Q: The target is an OmpR/PhoB-type domain-containing protein from Sinorhizobium.

Target sequence: MRGCLTPAEIRVFDKLLASGPEGIAKVDLSIHLFGDLGTAESKMNRTAKLVSRIRQKLDRYGYHIQRNPPLKHGVYRLIPEAA

Starting antibody Fv, numbered sequentially along each chain: VH: QVQLVQSGAEVKKPGSSVKVSCKASGGSFSEHPYSWVRQAPGQGLEWMGWIIPAFGITNYAQKFQGRVIITADESSNTAYMELNSLKSEDTAVYYCAKAEVINMGRGPRNKRMVIDIWGQGTMVTVSS VL: DIVLTQTPLSLPVSLGDQASISCRSSQSLLFSSGNNALHWYLQKPGQSPKLLIYKASNRYSGVPDRFSGSGSGTDFTLKISRVEAEDLGVYFCSQSYFLTTHTFGAGTKLELK

In silico complex, binder last:
């Protein structure tokens, strides 16, 4: 367990971190977490809630999960870029 | 109350690698950032990079990018610094250090870090 | 990278003297809040560095009040009102203006005449 993150939050954040400066589409992140089963709306909503919880925990370090970067609608990415 | 205890001195040949450990006690390991700073004999301090163990986020100084790998193991409360392709000019004392987050203004975009607790240092000597 | 230039590099003193050490940054370390991302450390002979002052003027816990920091933007000063034997060593300024990159000055050695 990584400190303040739940197992689900670790899965989300590790995928986000691995996506680098391009970020990851919200749809792809939801499939990573929940697979193909279930409604797209339900998976997207649950994904957004997990990202929101991670963002709150990440803010204390000065990092931010940017939503919908310029010209990249439907994408999350970590700011500033990690090495 | 955090205390940092580093692994012992190492003698290495050019071209090899070294991995220095830093065990933290007396605090919440995964919540603090950890930096690595080196000091060549008789010289000043040189920041190498840092890690946030809770997130696995790392940042490296440009000089060391591609040669340094900083990791953390939450189960053992230990941070690691690995330096590859060693040269004689890498002979130095290597410090691990704990940082604190400081507020430079309102909001998360104004959070920064300051090193507040240092380990005892690990001498790494690179010679043929 | 932000370059920090310390002067003097060596500062000979007698015990009881006032000492003043300068740190100049190649770019401003000032945030809109008025805070500066400039910090001071002391490394005593044979020891690890220790934090003295953070954000230009704040004394770290346990640091005697004879240490004071001042300055803003690009020019910063550390003063010791009355030098004691345990104050001898090398003083470093450091900056953390960017979240992803930190640097140190070259150091100022405070030593007895």
């Amino acid at each position: 367990m990584r400190g303040c993150l739940t197992p689900a939050e670790i899965r989300v954040f590790d995928k986000l971190l691995a996506s680098g400066p391009e970020g990851i589409a919200k749809v792809d992140l939801s499939i990573h977490l929940f697979g193909d089963l279930g409604t797209a709306e339900s998976k997207m909503n649950r994904t957004a809630k997990l990202v929101s919880r991670i963002r709150q925990k990440l803010d204390r370090y000065g990092y931010h999960i940017q939503r919908n970067p310029p010209l990249k609608h439907g994408v999350y990415r970590l700011i500033p870029e990690a090495a | 109350q955090v205390q940092l205890v580093q692994s012992g001195a190492e003698v290495k040949k050019p071209g090899s690698s070294v991995k220095v450990s830093c065990k933290a006690s007396g605090g919440s390991f995964s919540e603090h950032p950890y930096s690595w700073v080196r000091q060549a004999p008789g010289q000043g301090l040189e920041w190498m990079g840092w890690i946030i163990p809770a997130f696995g986020i790392t940042n490296y100084a440009q000089k060391f990018q591609g040669r340094v790998i900083i990791t953390a193991d939450e189960s053992s409360n230990t941070a690691y610094m690995e330096l590859n392709s060693l040269k004689s000019e890498d002979t130095a004392v290597y410090y691990c250090a704990k940082a604190e987050v400081i507020n430079m203004g309102r909001g998360p975009r104004n959070k920064r870090m300051v090193i507040d607790i240092w380990g005892q240092g690990t001498m790494v000597t690179v010679s043929s | 990278d932000i370059v920090l230039t310390q002067t003097p590099l060596s500062l000979p003193v007698s015990l009881g003297d006032q000492a003043s050490i300068s740190c100049r940054s190649s770019q401003s370390l000032l945030f809109s809040s008025g805070n500066n991302a400039l910090h001071w450390y002391l490394q005593k002979p044979g020891q690890s560095p220790k934090l003295l002052i953070y954000k230009a003027s704040n004394r770290y816990s346990g640091v005697p009040d004879r240490f004071s920091g001042s300055g803003s933007g690009t020019d910063f000063t550390l003063k010791i009102s009355r030098v004691e034997a345990e104050d001898l060593g090398v003083y470093f300024c450091s900056q953390s203006y960017f979240l992803t990159t930190h640097t140190f000055g070259a150091g100022t050695k405070l030593e007895l005449k």

A: All structures and changes in binding here come from calculation, not experiment.

Q: The first step changes VH proline 53 to leucine, alanine 54 to valine and phenylalanine 55 to valine. What happens?

A: Predicted affinity falls sharply, and no reliable complex emerges. In this loop, CDR-H2, Pro53 and Ala54 only graze the target, but Phe55 rests against its Leu5, Phe13, Lys57, Leu58 and Tyr61. Valine probably cannot fill that largely hydrophobic site, though the other replacements may contribute. The starting design stays.

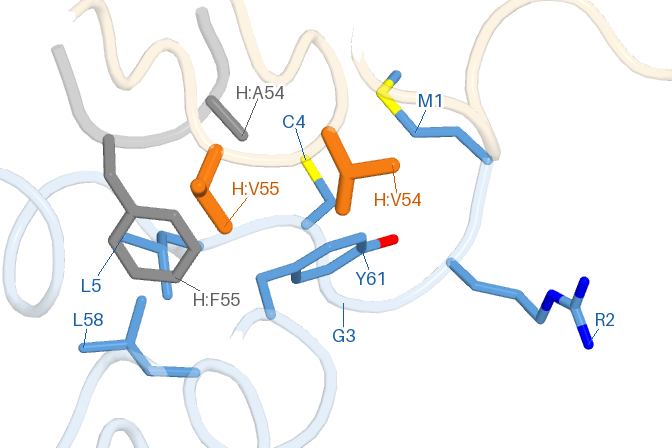
VH phenylalanine 55 to valine and alanine 54 to valine near target Arg2, Leu5, Leu58 and Tyr61, with old side chains gray, new ones orange and target residues blue. Dashes in these pictures mark polar contacts in a single prediction; only those that persist from model to model count as bonds in the text.

Q: What about VH isoleucine 57 to methionine?

A: It ranks about the same and is not kept. Methionine preserves the packing on target Phe13 and Tyr63 and trades Leu78 for Ala82. Another hydrophobic side chain can apparently serve here.

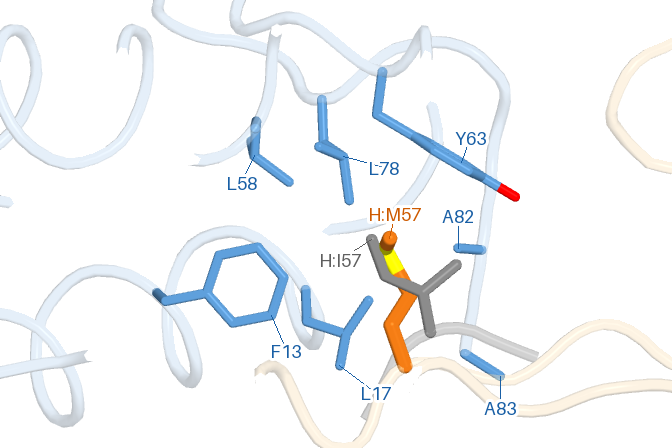
VH isoleucine 57 to methionine, with target Phe13, Tyr63, Leu78 and Ala82.

Q: And VH proline 33 to phenylalanine, in CDR-H1?

A: The calculation disfavors it, so it is dropped. The ring packs on target Tyr61, which proline only brushes, but VH Met113 loses Tyr61, VH Ile57 loses target Leu78 and VH Tyr60 loses target Ala83. The added bulk seems to disturb the fit elsewhere.

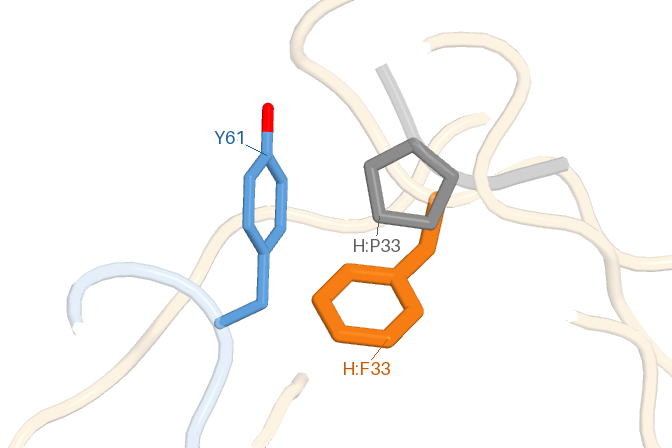
VH proline 33 to phenylalanine, beside target Tyr61.

Q: In CDR-H3, how does VH proline 108 to glutamate fare?

A: Predicted affinity is essentially unchanged, and proline stays. Both residues lie against target Asp59. Glutamate also reaches target His64, but it brings a negative charge close to the aspartate, which may cancel any benefit.

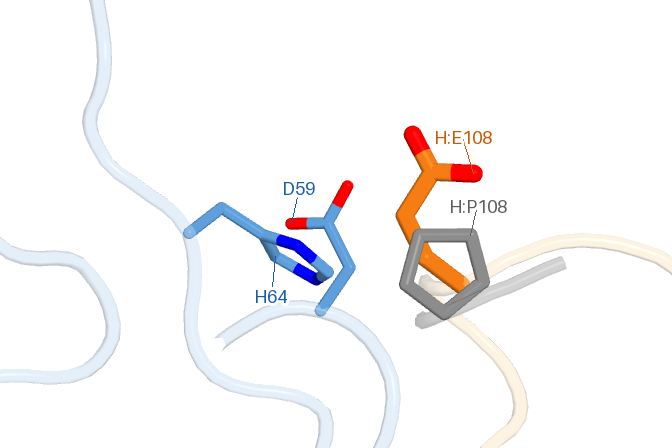
VH proline 108 to glutamate, with target Asp59 and His64.

Q: Next is VH glutamate 31 to tyrosine.

A: This ranks far worse and is discarded. Glu31, in CDR-H1, forms a salt bridge with target Arg60 and a backbone hydrogen bond to target Tyr61. Tyrosine is uncharged and bulkier, and either could matter, but the variant has no dependable pose to settle which.

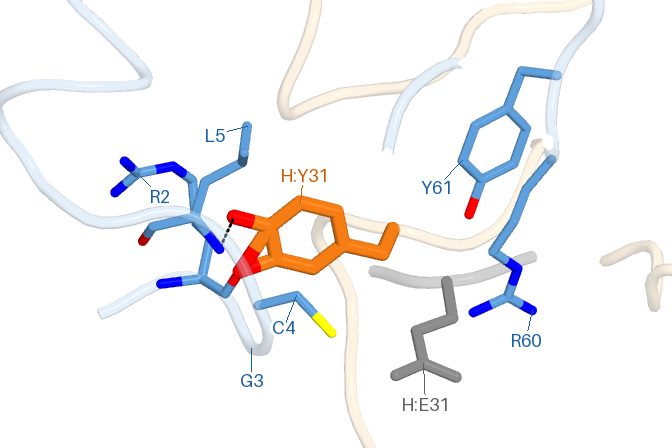
VH glutamate 31 to tyrosine, with target Arg2, Arg60 and Tyr61.

Q: What does VL leucine 99 to tryptophan do?

A: Predicted affinity decreases steeply, so leucine remains. From CDR-L3, it fits against target Gly62, Tyr63 and Pro80. Tryptophan keeps Tyr63 and reaches Tyr61 but leaves the others. VH Ile52 and Ile57 lose packing too, and VH Thr58 loses its backbone hydrogen bond with target Ala83. The large ring probably pushes the surfaces out of alignment.

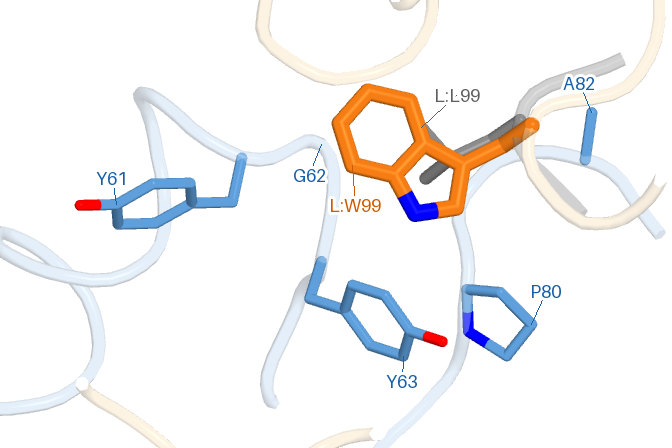
VL leucine 99 to tryptophan, with target Tyr61, Gly62, Tyr63 and Pro80.

Q: Suppose VH glutamate 31 goes to valine, phenylalanine 55 to leucine and valine 101 to leucine.

A: The combination is strongly disfavored by the calculation, and the starting design still stands. No convincing pose is found. Both the partner for target Arg60 and the aromatic ring at VH 55 are gone, while VH 101, previously just skimming target Arg60 and Tyr61, grows larger. Their effects cannot be separated.

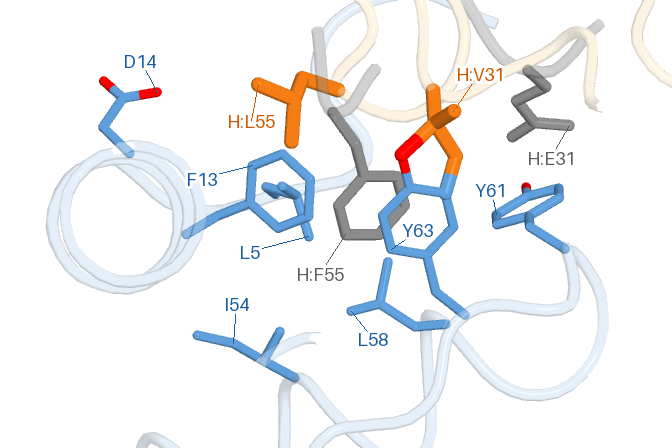
VH phenylalanine 55 to leucine and glutamate 31 to valine, with target Leu5, Phe13, Leu58 and Tyr61.

Q: How about VH alanine 54 to proline with glycine 56 to histidine?

A: Predicted affinity rises, making this the best design so far. The old residues, flanking VH Phe55, hardly touch the target. Now Pro54 packs on target Cys4 and hydrogen-bonds through its backbone to target Arg2, while His56 lies against that arginine. Together they seem to hold the target's N-terminal loop better. VH Ser30 gains a backbone hydrogen bond to target Tyr61, and VH Glu31 loses its salt bridge, which therefore looks dispensable in this setting.

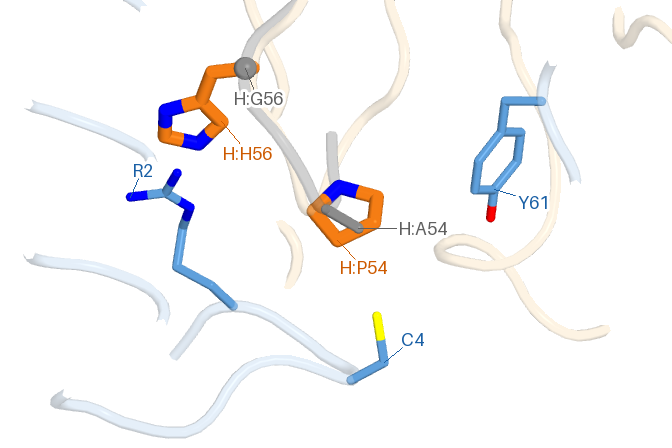
VH alanine 54 to proline and glycine 56 to histidine, with target Arg2, Cys4 and Tyr61.

Q: Building on that, what comes of VH proline 108 to glycine?

A: It ranks better and is carried forward. Glycine gives up the packing on target Asp59 and has no lasting contact of its own. However, VH Asn110 and Lys111 now hydrogen-bond to target Glu81, while VH Thr58 loses its bond to target Ala83 and VH Met113 leaves target Tyr61. Glutamate also removed the proline without a gain, so glycine's particular flexibility or small size may be what lets CDR-H3 settle differently.

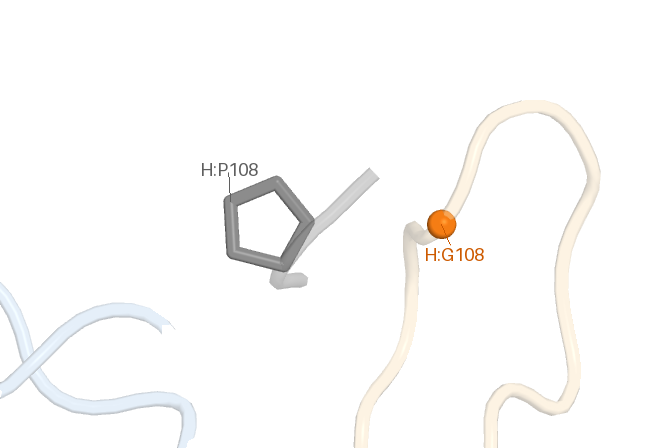
VH proline 108 to glycine, with the old binder laid onto the new pose and no target residue near enough to draw.

Q: Now VH phenylalanine 55 to leucine comes with VL phenylalanine 98 to tyrosine.

A: Predicted affinity falls a long way, and neither is adopted. VH Leu55 still meets target Leu5, Phe13, Leu58 and Tyr61 and makes a backbone hydrogen bond to Arg2, but it misses Cys4 and Lys57. VH Ile57 also loses target Leu78. VL Tyr98 packs on target Ala83 just as phenylalanine does, so poorer filling at VH 55 is the likelier cause, though it is not isolated.

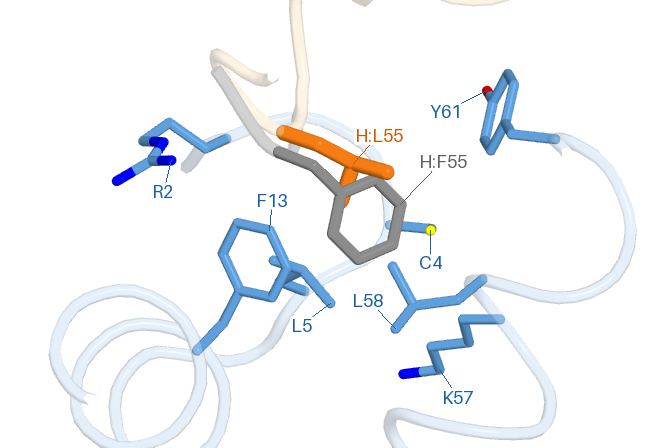
VH phenylalanine 55 to leucine, with target Cys4, Leu5, Phe13, Lys57, Leu58 and Tyr61.

Q: What follows from VH proline 54 to threonine, VL tyrosine 60 to glutamate and VL phenylalanine 98 to valine?

A: The calculation favors the set, which becomes the best design so far. VH Thr54 keeps the backbone hydrogen bond to target Arg2 and adds packing on target Leu5. VH Glu31 regains its salt bridge with target Arg60, as VH Ser30 loses its bond to target Tyr61. VL Val98 lets go of target Ala83, and VL 60, in CDR-L2, has no steady contact before or after. Threonine offers the most direct explanation, but the credit belongs to the group.

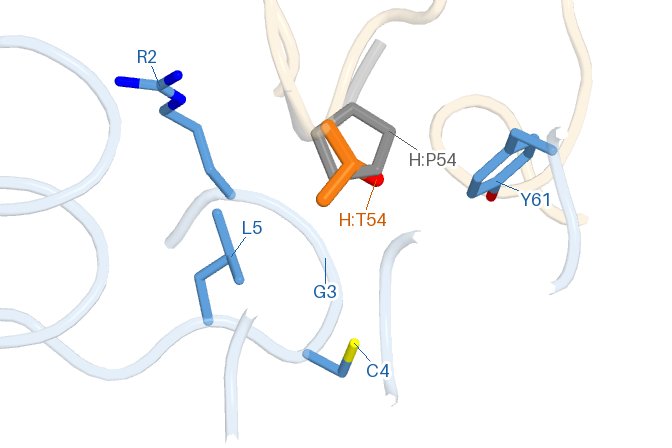
VH proline 54 to threonine, with target Arg2, Cys4, Leu5 and Tyr61.

Q: And VH isoleucine 52 to threonine, phenylalanine 55 to glutamate and valine 101 to threonine?

A: That ranks much worse, yields no trustworthy complex and is set aside. All the original residues pack on target Tyr61, with Ile52 also on Tyr63 and Phe55 in its hydrophobic site. Polar replacements probably suit this surface poorly, especially a charge that would have to shed water to be buried.

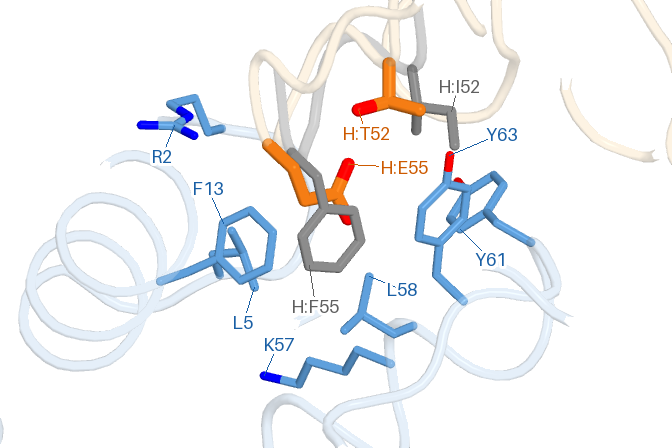
VH phenylalanine 55 to glutamate and isoleucine 52 to threonine, laid onto the earlier design's pose, with target Leu5, Phe13, Leu58, Tyr61 and Tyr63.

Q: What if VH histidine 56 and isoleucine 57 both become leucine?

A: Predicted affinity decreases, so both are reverted. Leu56 still lies against target Arg2. Leu57 keeps target Phe13 and Tyr63 but not Leu78, and VH Ile52 slips off Tyr63. Methionine at 57 also lost Leu78 without a penalty, so that loss alone is an unlikely explanation. Leucine's shape or the missing histidine could matter.

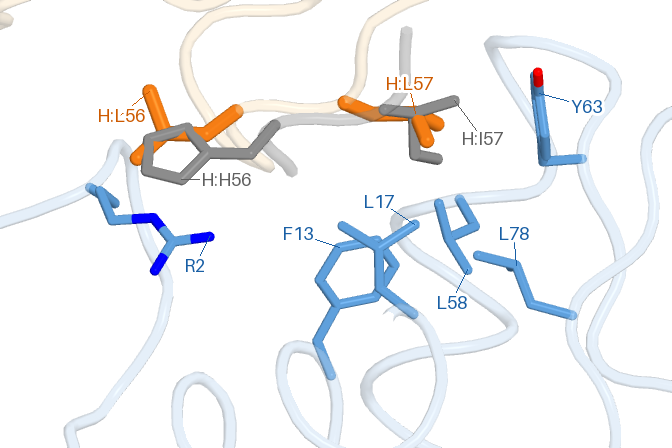
VH histidine 56 to leucine and isoleucine 57 to leucine, with target Arg2, Phe13, Tyr63 and Leu78.

Q: How does VH asparagine 59 to lysine compare?

A: It is disfavored by the calculation and not retained. Asn59, in CDR-H2, hydrogen-bonds to Tyr63 on a target strand, whereas lysine finds no stable partner. New packing of VH Pro33 on target Tyr61 apparently does not compensate for the short amide's bond.

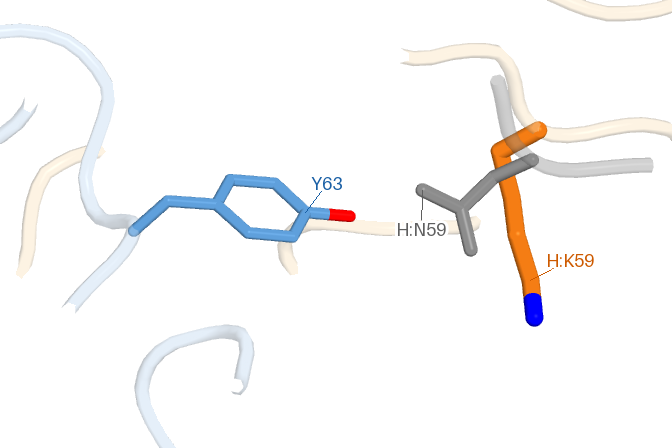
VH asparagine 59 to lysine, beside target Tyr63.

Q: And VH isoleucine 57 to glutamate?

A: Predicted affinity falls dramatically, so isoleucine stays. It sits against target Phe13, Tyr63 and Leu78, none of which can balance a negative charge, and the variant has no credible pose. Given the tolerance for methionine, this position appears to need hydrophobic character.

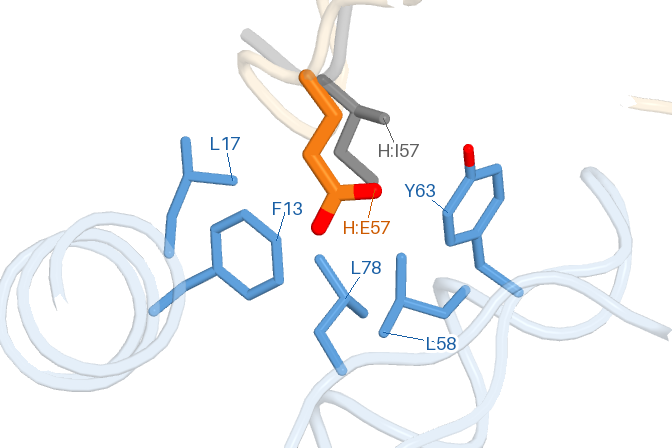
VH isoleucine 57 to glutamate, laid onto the earlier design's pose, with target Phe13, Tyr63 and Leu78.

Q: What about VH threonine 54 to alanine with VL leucine 99 to phenylalanine?

A: The pair ranks far worse and is rejected. VH Ala54 keeps the backbone hydrogen bond to target Arg2 but loses Leu5. VL Phe99 retains leucine's contacts and adds target Tyr61, yet VL Tyr97 comes off target Ala83 and VL Thr100 off target Pro80. As with tryptophan, an aromatic ring may crowd CDR-L3, though alanine could share the blame.

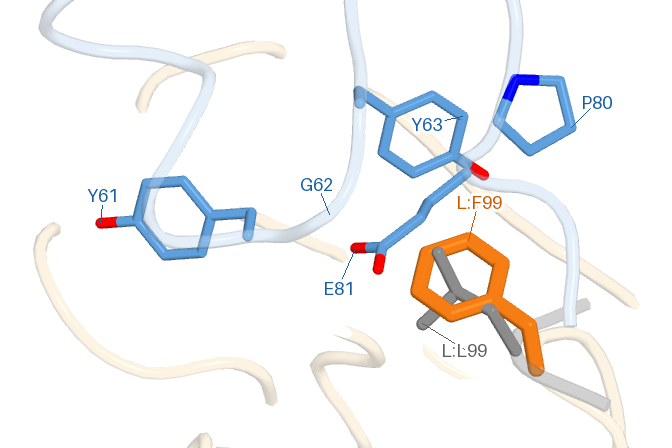
VL leucine 99 to phenylalanine, with target Tyr61, Gly62, Tyr63 and Pro80.

Q: Which design is best overall?

A: The one combining VH Thr54, His56 and Gly108 with VL Glu60 and Val98. It ranks far better than the start, and its interface is modelled with confidence.

Final sequences: VH: QVQLVQSGAEVKKPGSSVKVSCKASGGSFSEHPYSWVRQAPGQGLEWMGWIIPTFHITNYAQKFQGRVIITADESSNTAYMELNSLKSEDTAVYYCAKAEVINMGRGGRNKRMVIDIWGQGTMVTVSS VL: DIVLTQTPLSLPVSLGDQASISCRSSQSLLFSSGNNALHWYLQKPGQSPKLLIYKASNRESGVPDRFSGSGSGTDFTLKISRVEAEDLGVYFCSQSYVLTTHTFGAGTKLELK

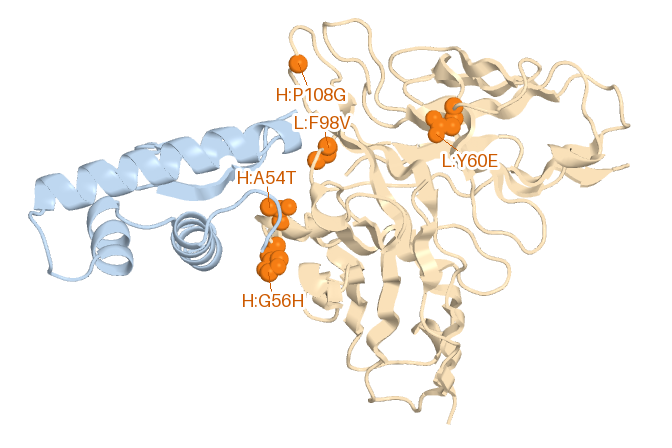
The final complex, with the target pale blue, the binder pale orange and side chains that differ from the start as orange spheres.

Q: What does this target want from a binder?

A: The predictions favor hydrophobic packing from CDR-H2. VH Phe55 fills the site between target Leu5 and the helical residues Phe13, Lys57, Leu58 and Tyr61. Every variant lacking it ranks far worse, although each carries other replacements. VH 57 suits isoleucine or methionine against target Phe13 and Tyr63. That tyrosine also takes packing from VH Trp50 and Ile52, a hydrogen bond from VH Asn59, and contact from VL 99, where leucine is preferred.

Around this core, the predictions favor glutamate at VH 31 near target Arg60, threonine and histidine at VH 54 and 56 along the target's N-terminal loop, and glycine at VH 108, with VH Asn110 and Lys111 reaching target Glu81. They disfavor charge in the hydrophobic patch, lysine at VH 59, and aromatic bulk at VH 31, VH 33 or VL 99, where a new contact can cost the fit of neighboring residues.